Reviewing a nanobody against a Sel1 repeat-containing protein

The starting design is a 118-residue nanobody (VHH) for which the prediction finds no settled position on its target, a Sel1 repeat-containing protein from an unclassified Acidovorax. The target sequence may be just one domain of that protein. All structures and binding outcomes here are computed, and none is measured.

Target: MTPVDAREEQAHEAWDAGDLPRAFQLFRSCAYEGLRSAMMNLGFFYDEGLGTPASKHLAKIWYRKARHAGDFVAANNLAILFRERHAHRSTFHWFRKAALDGDGDAWIELAKCHLKGTGTSLSAARARECLRRAMRSRFITPAGREEAQTLLRVQGVLQSLSYRRS

Starting design: QVQLVESGGGLVQAGGSLRLSCVVSGSYGPINIMGWYRQAPGKQRELVAAIISSGLTLYVDSVKGRFTISKDNAKKTVYLQMNSLKPEDTADYFCNLVTFGRDRSSVWGQGTQVTVSS

Computed backbone of the complex, before any changes:
């Protein structure tokens, strides 16, 4: 275990003990040394105001640093930050990055974007493909898998009704 | 390592309420999904509710409007507020944490029993 890895473990221990200011300082120290997991945790502490005043701006900066350092899940947190700001195109972009990085729940978010035309063009066909990719994903929650199955069933019914009208 | 401890289960009359708590300890990534699952005798474990790190919540249809999942990130605790309880809600309730790092990992608690009498 490297010294920076040990320091990050101390940050988690401080968090468990409720010493949020200490946890924050330790995560920040580790993140400045380039530890990718600490960059994610530092972003989260800024995002939620844990041991520091909340800052969505600083959270975004540190999530981007983690993404550039190869953290596969940073894109999901960026997408959520942009969604909170109603920046629909950026939201779609970062959910797409998260989905391509292997996040099955992000494929579901992309499907919803395609169903509503938010941040992308409306496309039932692309929504269905996103849902199928979600179902095949290694990294999908049981809740997400169930939602994907439900949306696929609803889309199938709507497609059948459309053919009857044509 | 990561541990989950559930509490708040018990015996309650139909129409009553319970609040379940799940306290998480140990090292895990900030990008995660926490959920409540339940298992009735002789049945498979099924999702009840989930909350992702962003605060987005998901519920199965049978509990929508009656159950609320929430979390307190400072205390590393996830809650399930269960209102308008029905005998069909009787089950062992389990907390689940899924984290995403290089590899996905999934941790379960030992469960807390909820019994709803008619």

Residues are numbered sequentially along each chain, not by an antibody scheme. Every edit is to the binder, and each variant is compared with the current lead, which at first is the starting design.

As a result of R104→L in CDR3, predicted affinity toward the target is lost. Leucine replaces a long, charged hydrogen-bond donor with a plain hydrocarbon. Neither version docks reliably, so no particular contact can be blamed.

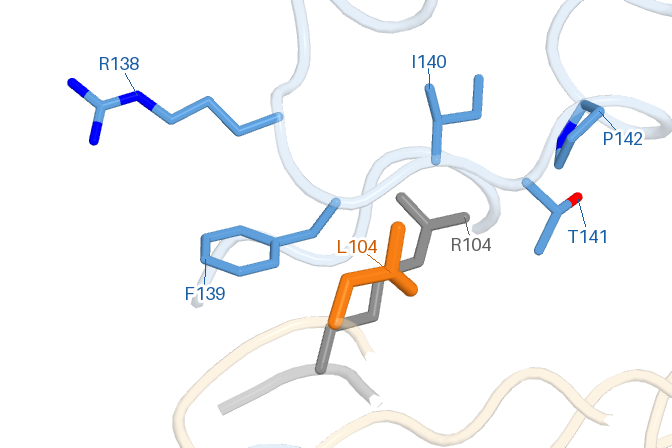
R104→L beside target R138 through P142, with the old side chain gray, the new one orange and the target's residues blue. Only one of the repeated predictions is pictured each time, with dashes for its possible hydrogen bonds; the text goes by what most predictions agree on, which may be fewer bonds.

L58→D, in CDR2, is predicted to give a worse binder. A hydrophobic side chain becomes a small acid, which is generally costly to bury without a partner. The pose is uncertain before and after, so that explanation is only a possibility.

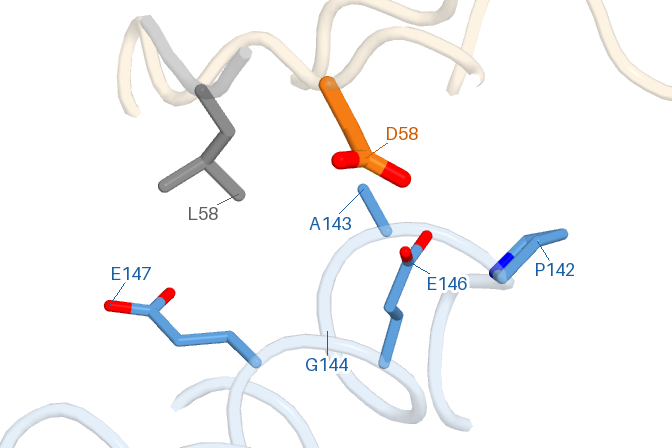
L58→D with target P142, A143, G144, E146 and E147.

Variant R102→L, modelled against the target, shows a loss in affinity. This CDR3 edit removes a positive charge and adds hydrophobic surface. The binder still has no defined place on the target, leaving no contacts to explain the loss.

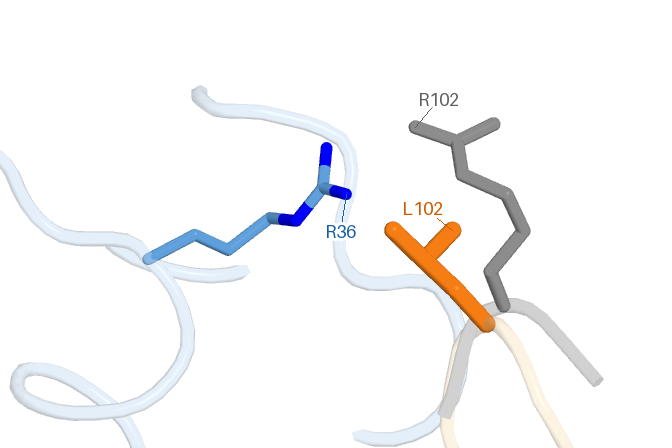
R102→L with target R36.

When you put S54→D into CDR2, predicted affinity for the target falls. Aspartate brings a negative charge and, unlike the serine hydroxyl, normally cannot donate a hydrogen bond. Without a dependable pose for either version, it is unclear which difference matters.

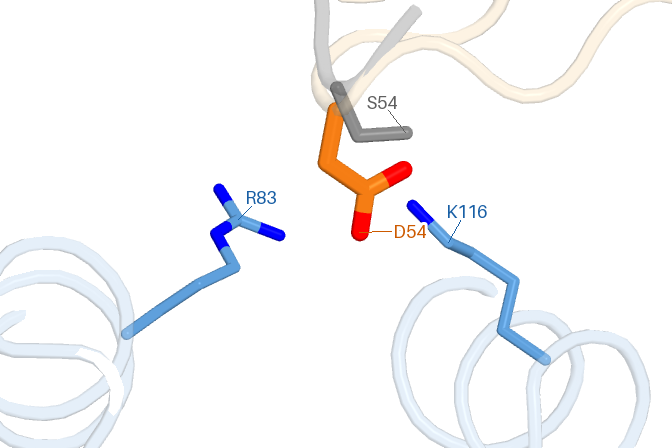
S54→D with target R83 and K116, the old binder laid onto the new pose.

As a result of I33→V in CDR1, predicted affinity is gained. Where the isoleucine design has no settled pose, this one does, with V33 resting against target T141. Valine keeps the branched, nonpolar shape but is one carbon shorter, which may let the binder seat closer to the target loop carrying T141. This variant becomes the current lead.

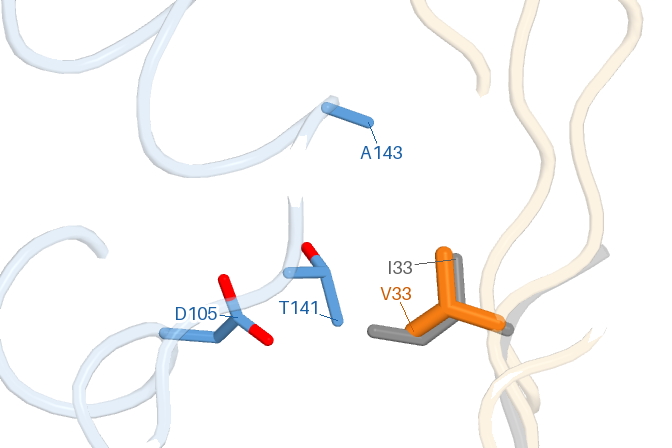
I33→V with target D105, T141 and A143.

Y28→E, also in CDR1, probably makes a worse binder, according to the model. In the current lead, Y28 lies against target W15; with glutamate, the pose becomes uncertain. An aromatic ring offers tryptophan a broad, flat surface, and a flexible acid is likely a poor substitute.

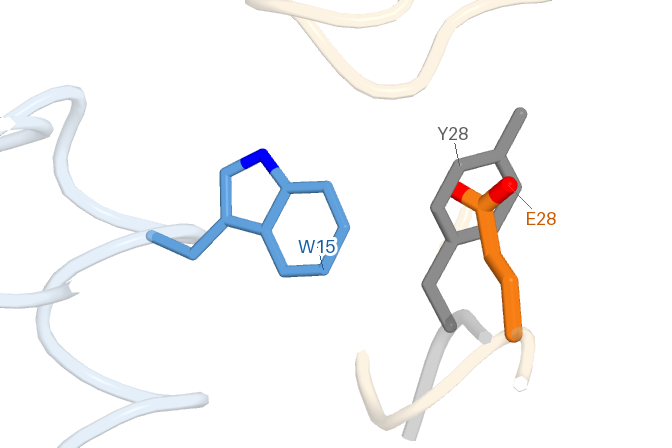
Y28→E with target W15, the variant laid onto the earlier design's pose.

Variant G29→S, at the next position in CDR1, shows a loss in computed affinity. G29 only grazes target N41, yet the serine version no longer docks reliably. The loop may need a backbone shape that glycine adopts easily, or there may be little room for a side chain.

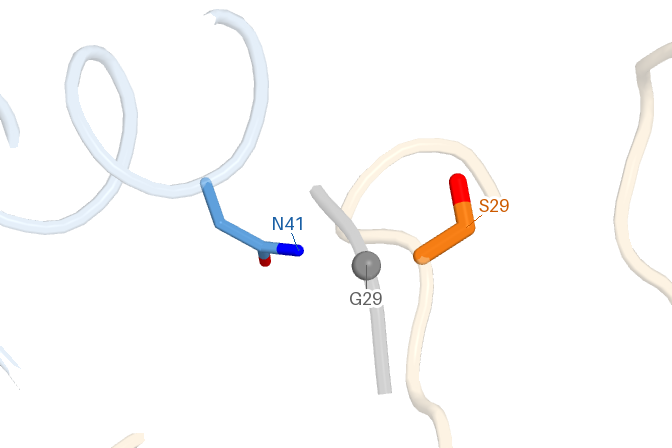
G29→S with target N41.

When you put Y28→G into the binder, predicted affinity falls sharply. The side chain that meets target W15 is gone altogether, and the settled pose goes with it. Together with the milder loss for glutamate, this suggests that the ring helps anchor CDR1. Glycine may also loosen the loop.

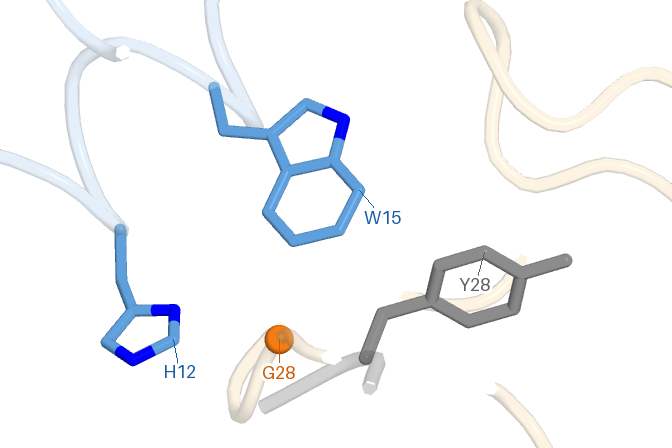
Y28→G with target H12 and W15.

As a result of G29→R, a large amount of predicted affinity is lost. The glycine's light touch on target N41 gives way to an undetermined pose. Small serine costs something and bulky arginine costs much more, which fits a cramped site, although arginine's charge could contribute.

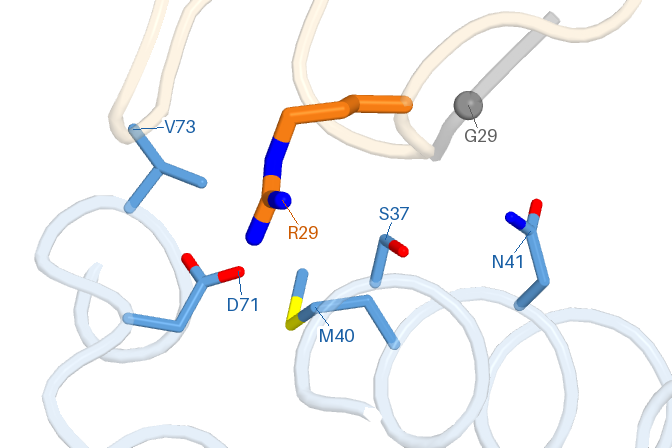
G29→R with target S37, M40, N41, D71 and V73, the variant laid onto the earlier design's pose.

R104→I, back in CDR3, is expected to give a far worse binder. In the current lead, R104 brushes target F139 and T141; with isoleucine, the model cannot place the binder with confidence. Such light contact hardly explains so large a loss, but arginine's reach and polar tip may suit this target loop in a way that neither isoleucine nor leucine can match.

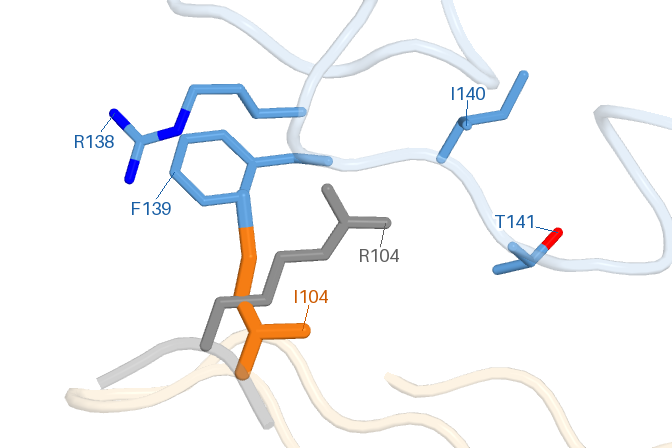
R104→I with target R138, F139, I140 and T141.

Variant V33→H shows a loss in modelled affinity. Valine's packing against target T141 disappears along with the defined pose. Histidine is larger and more polar, and since isoleucine also does less well than valine, the site seems to prefer a compact side chain.

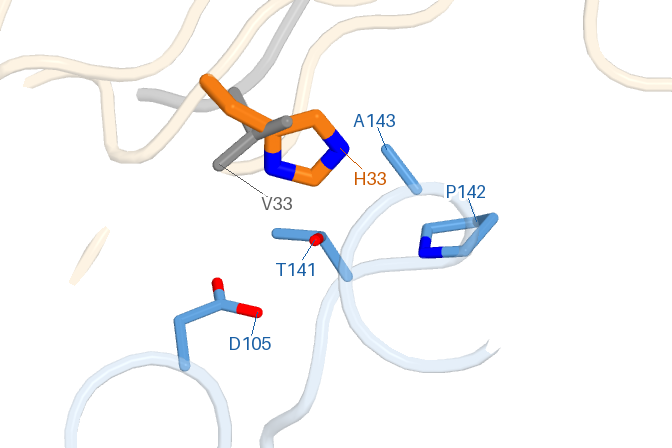
V33→H with target D105, T141, P142 and A143.

When you put F100→G into CDR3, predicted affinity drops steeply. F100 sits against target V73 in the current lead, and the glycine version has no reliable pose. The edit removes a large hydrophobic surface and makes the loop more flexible, and either could account for the result.

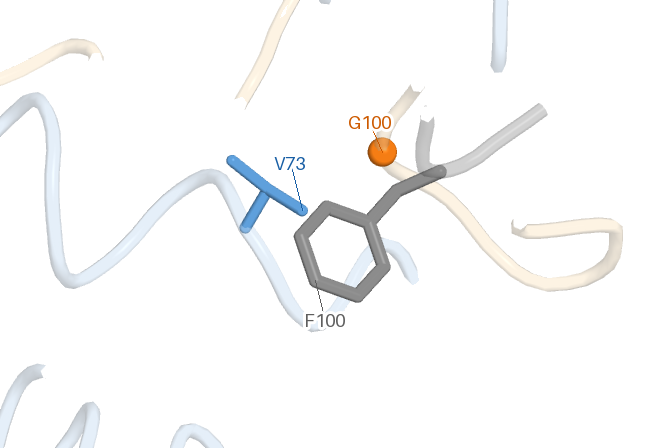
F100→G with target V73.

As a result of R104→V, predicted affinity is again lost by a wide margin. The arginine's glancing contact with target F139 and T141 is replaced by an uncertain pose. Valine is shorter than isoleucine and also does badly, so excess bulk is unlikely to be the trouble with the hydrophobic replacements.

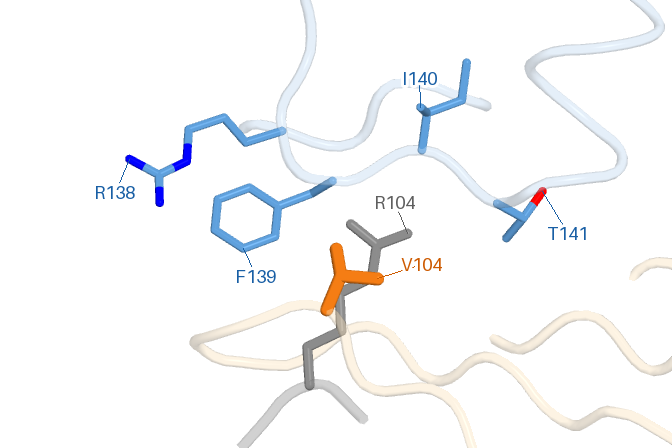
R104→V with target R138, F139, I140 and T141, the variant laid onto the earlier design's pose.

R104→S is predicted to make a much worse binder. It too gives up the contact with target F139 and T141 and leaves the binder without a clear position. A small polar group is evidently not enough. Leucine, isoleucine, valine and serine all lack arginine's length, charge and guanidinium donors, so the position probably needs one or more of these.

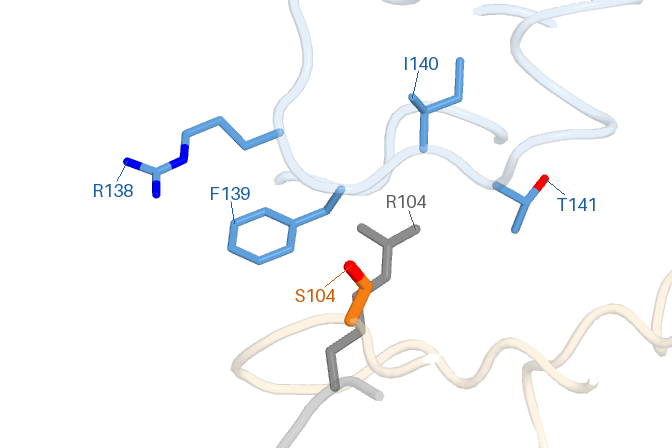
R104→S with target R138, F139, I140 and T141, the variant laid onto the earlier design's pose.

Variant S53→G, in CDR2, shows a loss in computed affinity. S53 makes only marginal contact with target N77 and I80, but the pose becomes unreliable without it. Those contacts say little about why; the extra backbone freedom of glycine may unsettle the turn.

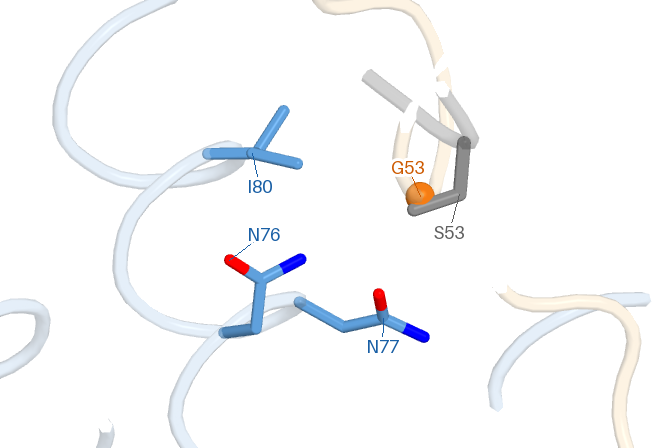
S53→G with target N76, N77 and I80.

When you put I52→L into CDR2, predicted affinity rises sharply. I52 has no consistent contact with the target, whereas L52 packs against target A143. Its neighbours engage too: the binder's S53 backbone hydrogen-bonds to target N76, and S54 forms a backbone hydrogen bond to target R83 and packs against target F95. Meanwhile, the binder's F100 leaves target V73.

Leucine is the same size as isoleucine but branches one carbon farther from the backbone. That shape plausibly reaches the small alanine better and lets CDR2 settle against the target's helices. The variant, carrying I33→V + I52→L, becomes the current lead.

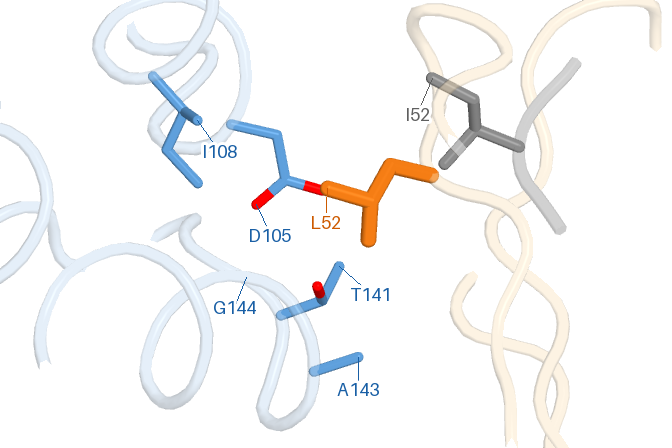
I52→L with target D105, I108, T141, A143 and G144.

As a result of V98→N in CDR3, predicted affinity is gained. Position 98 packs against target T141 both before and after. The new contacts are in CDR1, where the binder's S27 meets target H12 and its I31 meets target M40. An amide may be more comfortable than valine beside a threonine, but no new hydrogen bond appears, and a small shift in how the binder sits could equally explain the gain. The edit is kept.

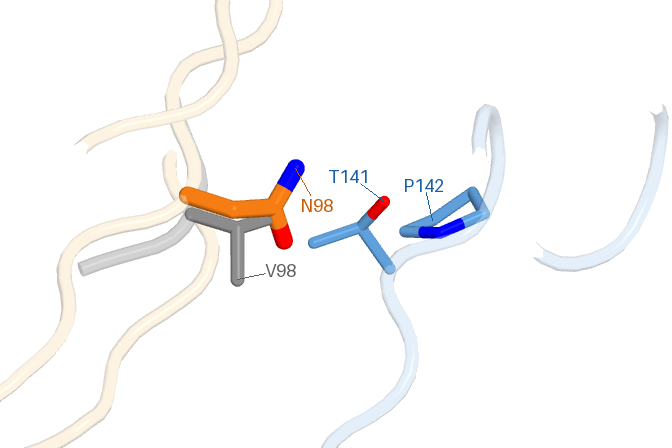
V98→N with target T141 and P142.

The best design overall is I33→V + I52→L + V98→N. It is predicted to bind far better than the starting design, and its modelled interface is well defined.

Final design: QVQLVESGGGLVQAGGSLRLSCVVSGSYGPINVMGWYRQAPGKQRELVAAILSSGLTLYVDSVKGRFTISKDNAKKTVYLQMNSLKPEDTADYFCNLNTFGRDRSSVWGQGTQVTVSS

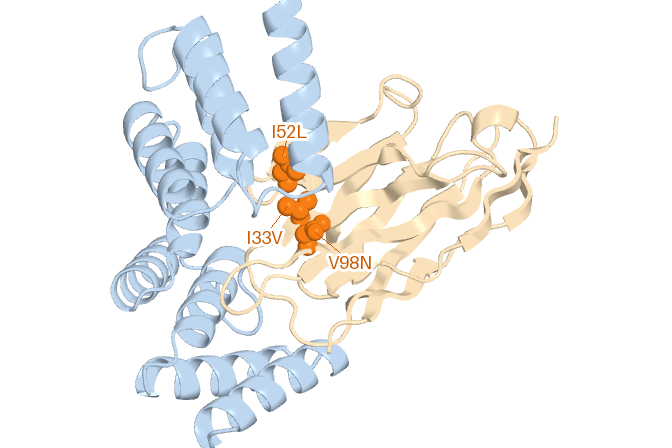
The whole final complex, with the target pale blue, the binder pale orange and the side chains that differ from the start as orange spheres.

The predictions favor a binder that fits closely around target T141 and A143. In the final model, the binder's V33, N98 and F100 all pack against T141. Its L47, L52 and L58 gather at A143, and its framework Y37 hydrogen-bonds to that residue's backbone. Among the residues tried, the preferences are compact valine at 33, leucine at 52 and 58, asparagine at 98 and phenylalanine at 100. Arginine is favored at 104, where it ends up packing against target F139 and hydrogen-bonding to the backbone of F139 and I140, a role that suits its long, donor-rich side chain.

A second patch centres on target W15, M40 and F44, where the predictions favor an aromatic ring at binder position 28 and glycine at 29. The binder's P30 and I31 cover M40, and its framework helps as well, with N73 hydrogen-bonding to target E48 and K76 forming a salt bridge with target D16. These supporting contacts are seen in the model but not tested by edits. In CDR2, the serines at 53 and 54 are worth keeping: they make backbone hydrogen bonds to target N76 and R83, and S54 also hydrogen-bonds to target E109.

The predictions argue against glycine at binder positions 28, 53 or 100, a side chain at 29, extra bulk at 33, and short or hydrophobic replacements for R104. Glutamate at 28 is also disfavored. So are aspartate at 54 or 58 and leucine at 102, though these are tested only on the unsettled starting design; the two aspartates would lie near target E109 and E147 in the final pose, where like charges could repel. Overall, the predictions favor small adjustments of shape and polarity around T141 and A143, with the binder's aromatic residues and R104 left in place.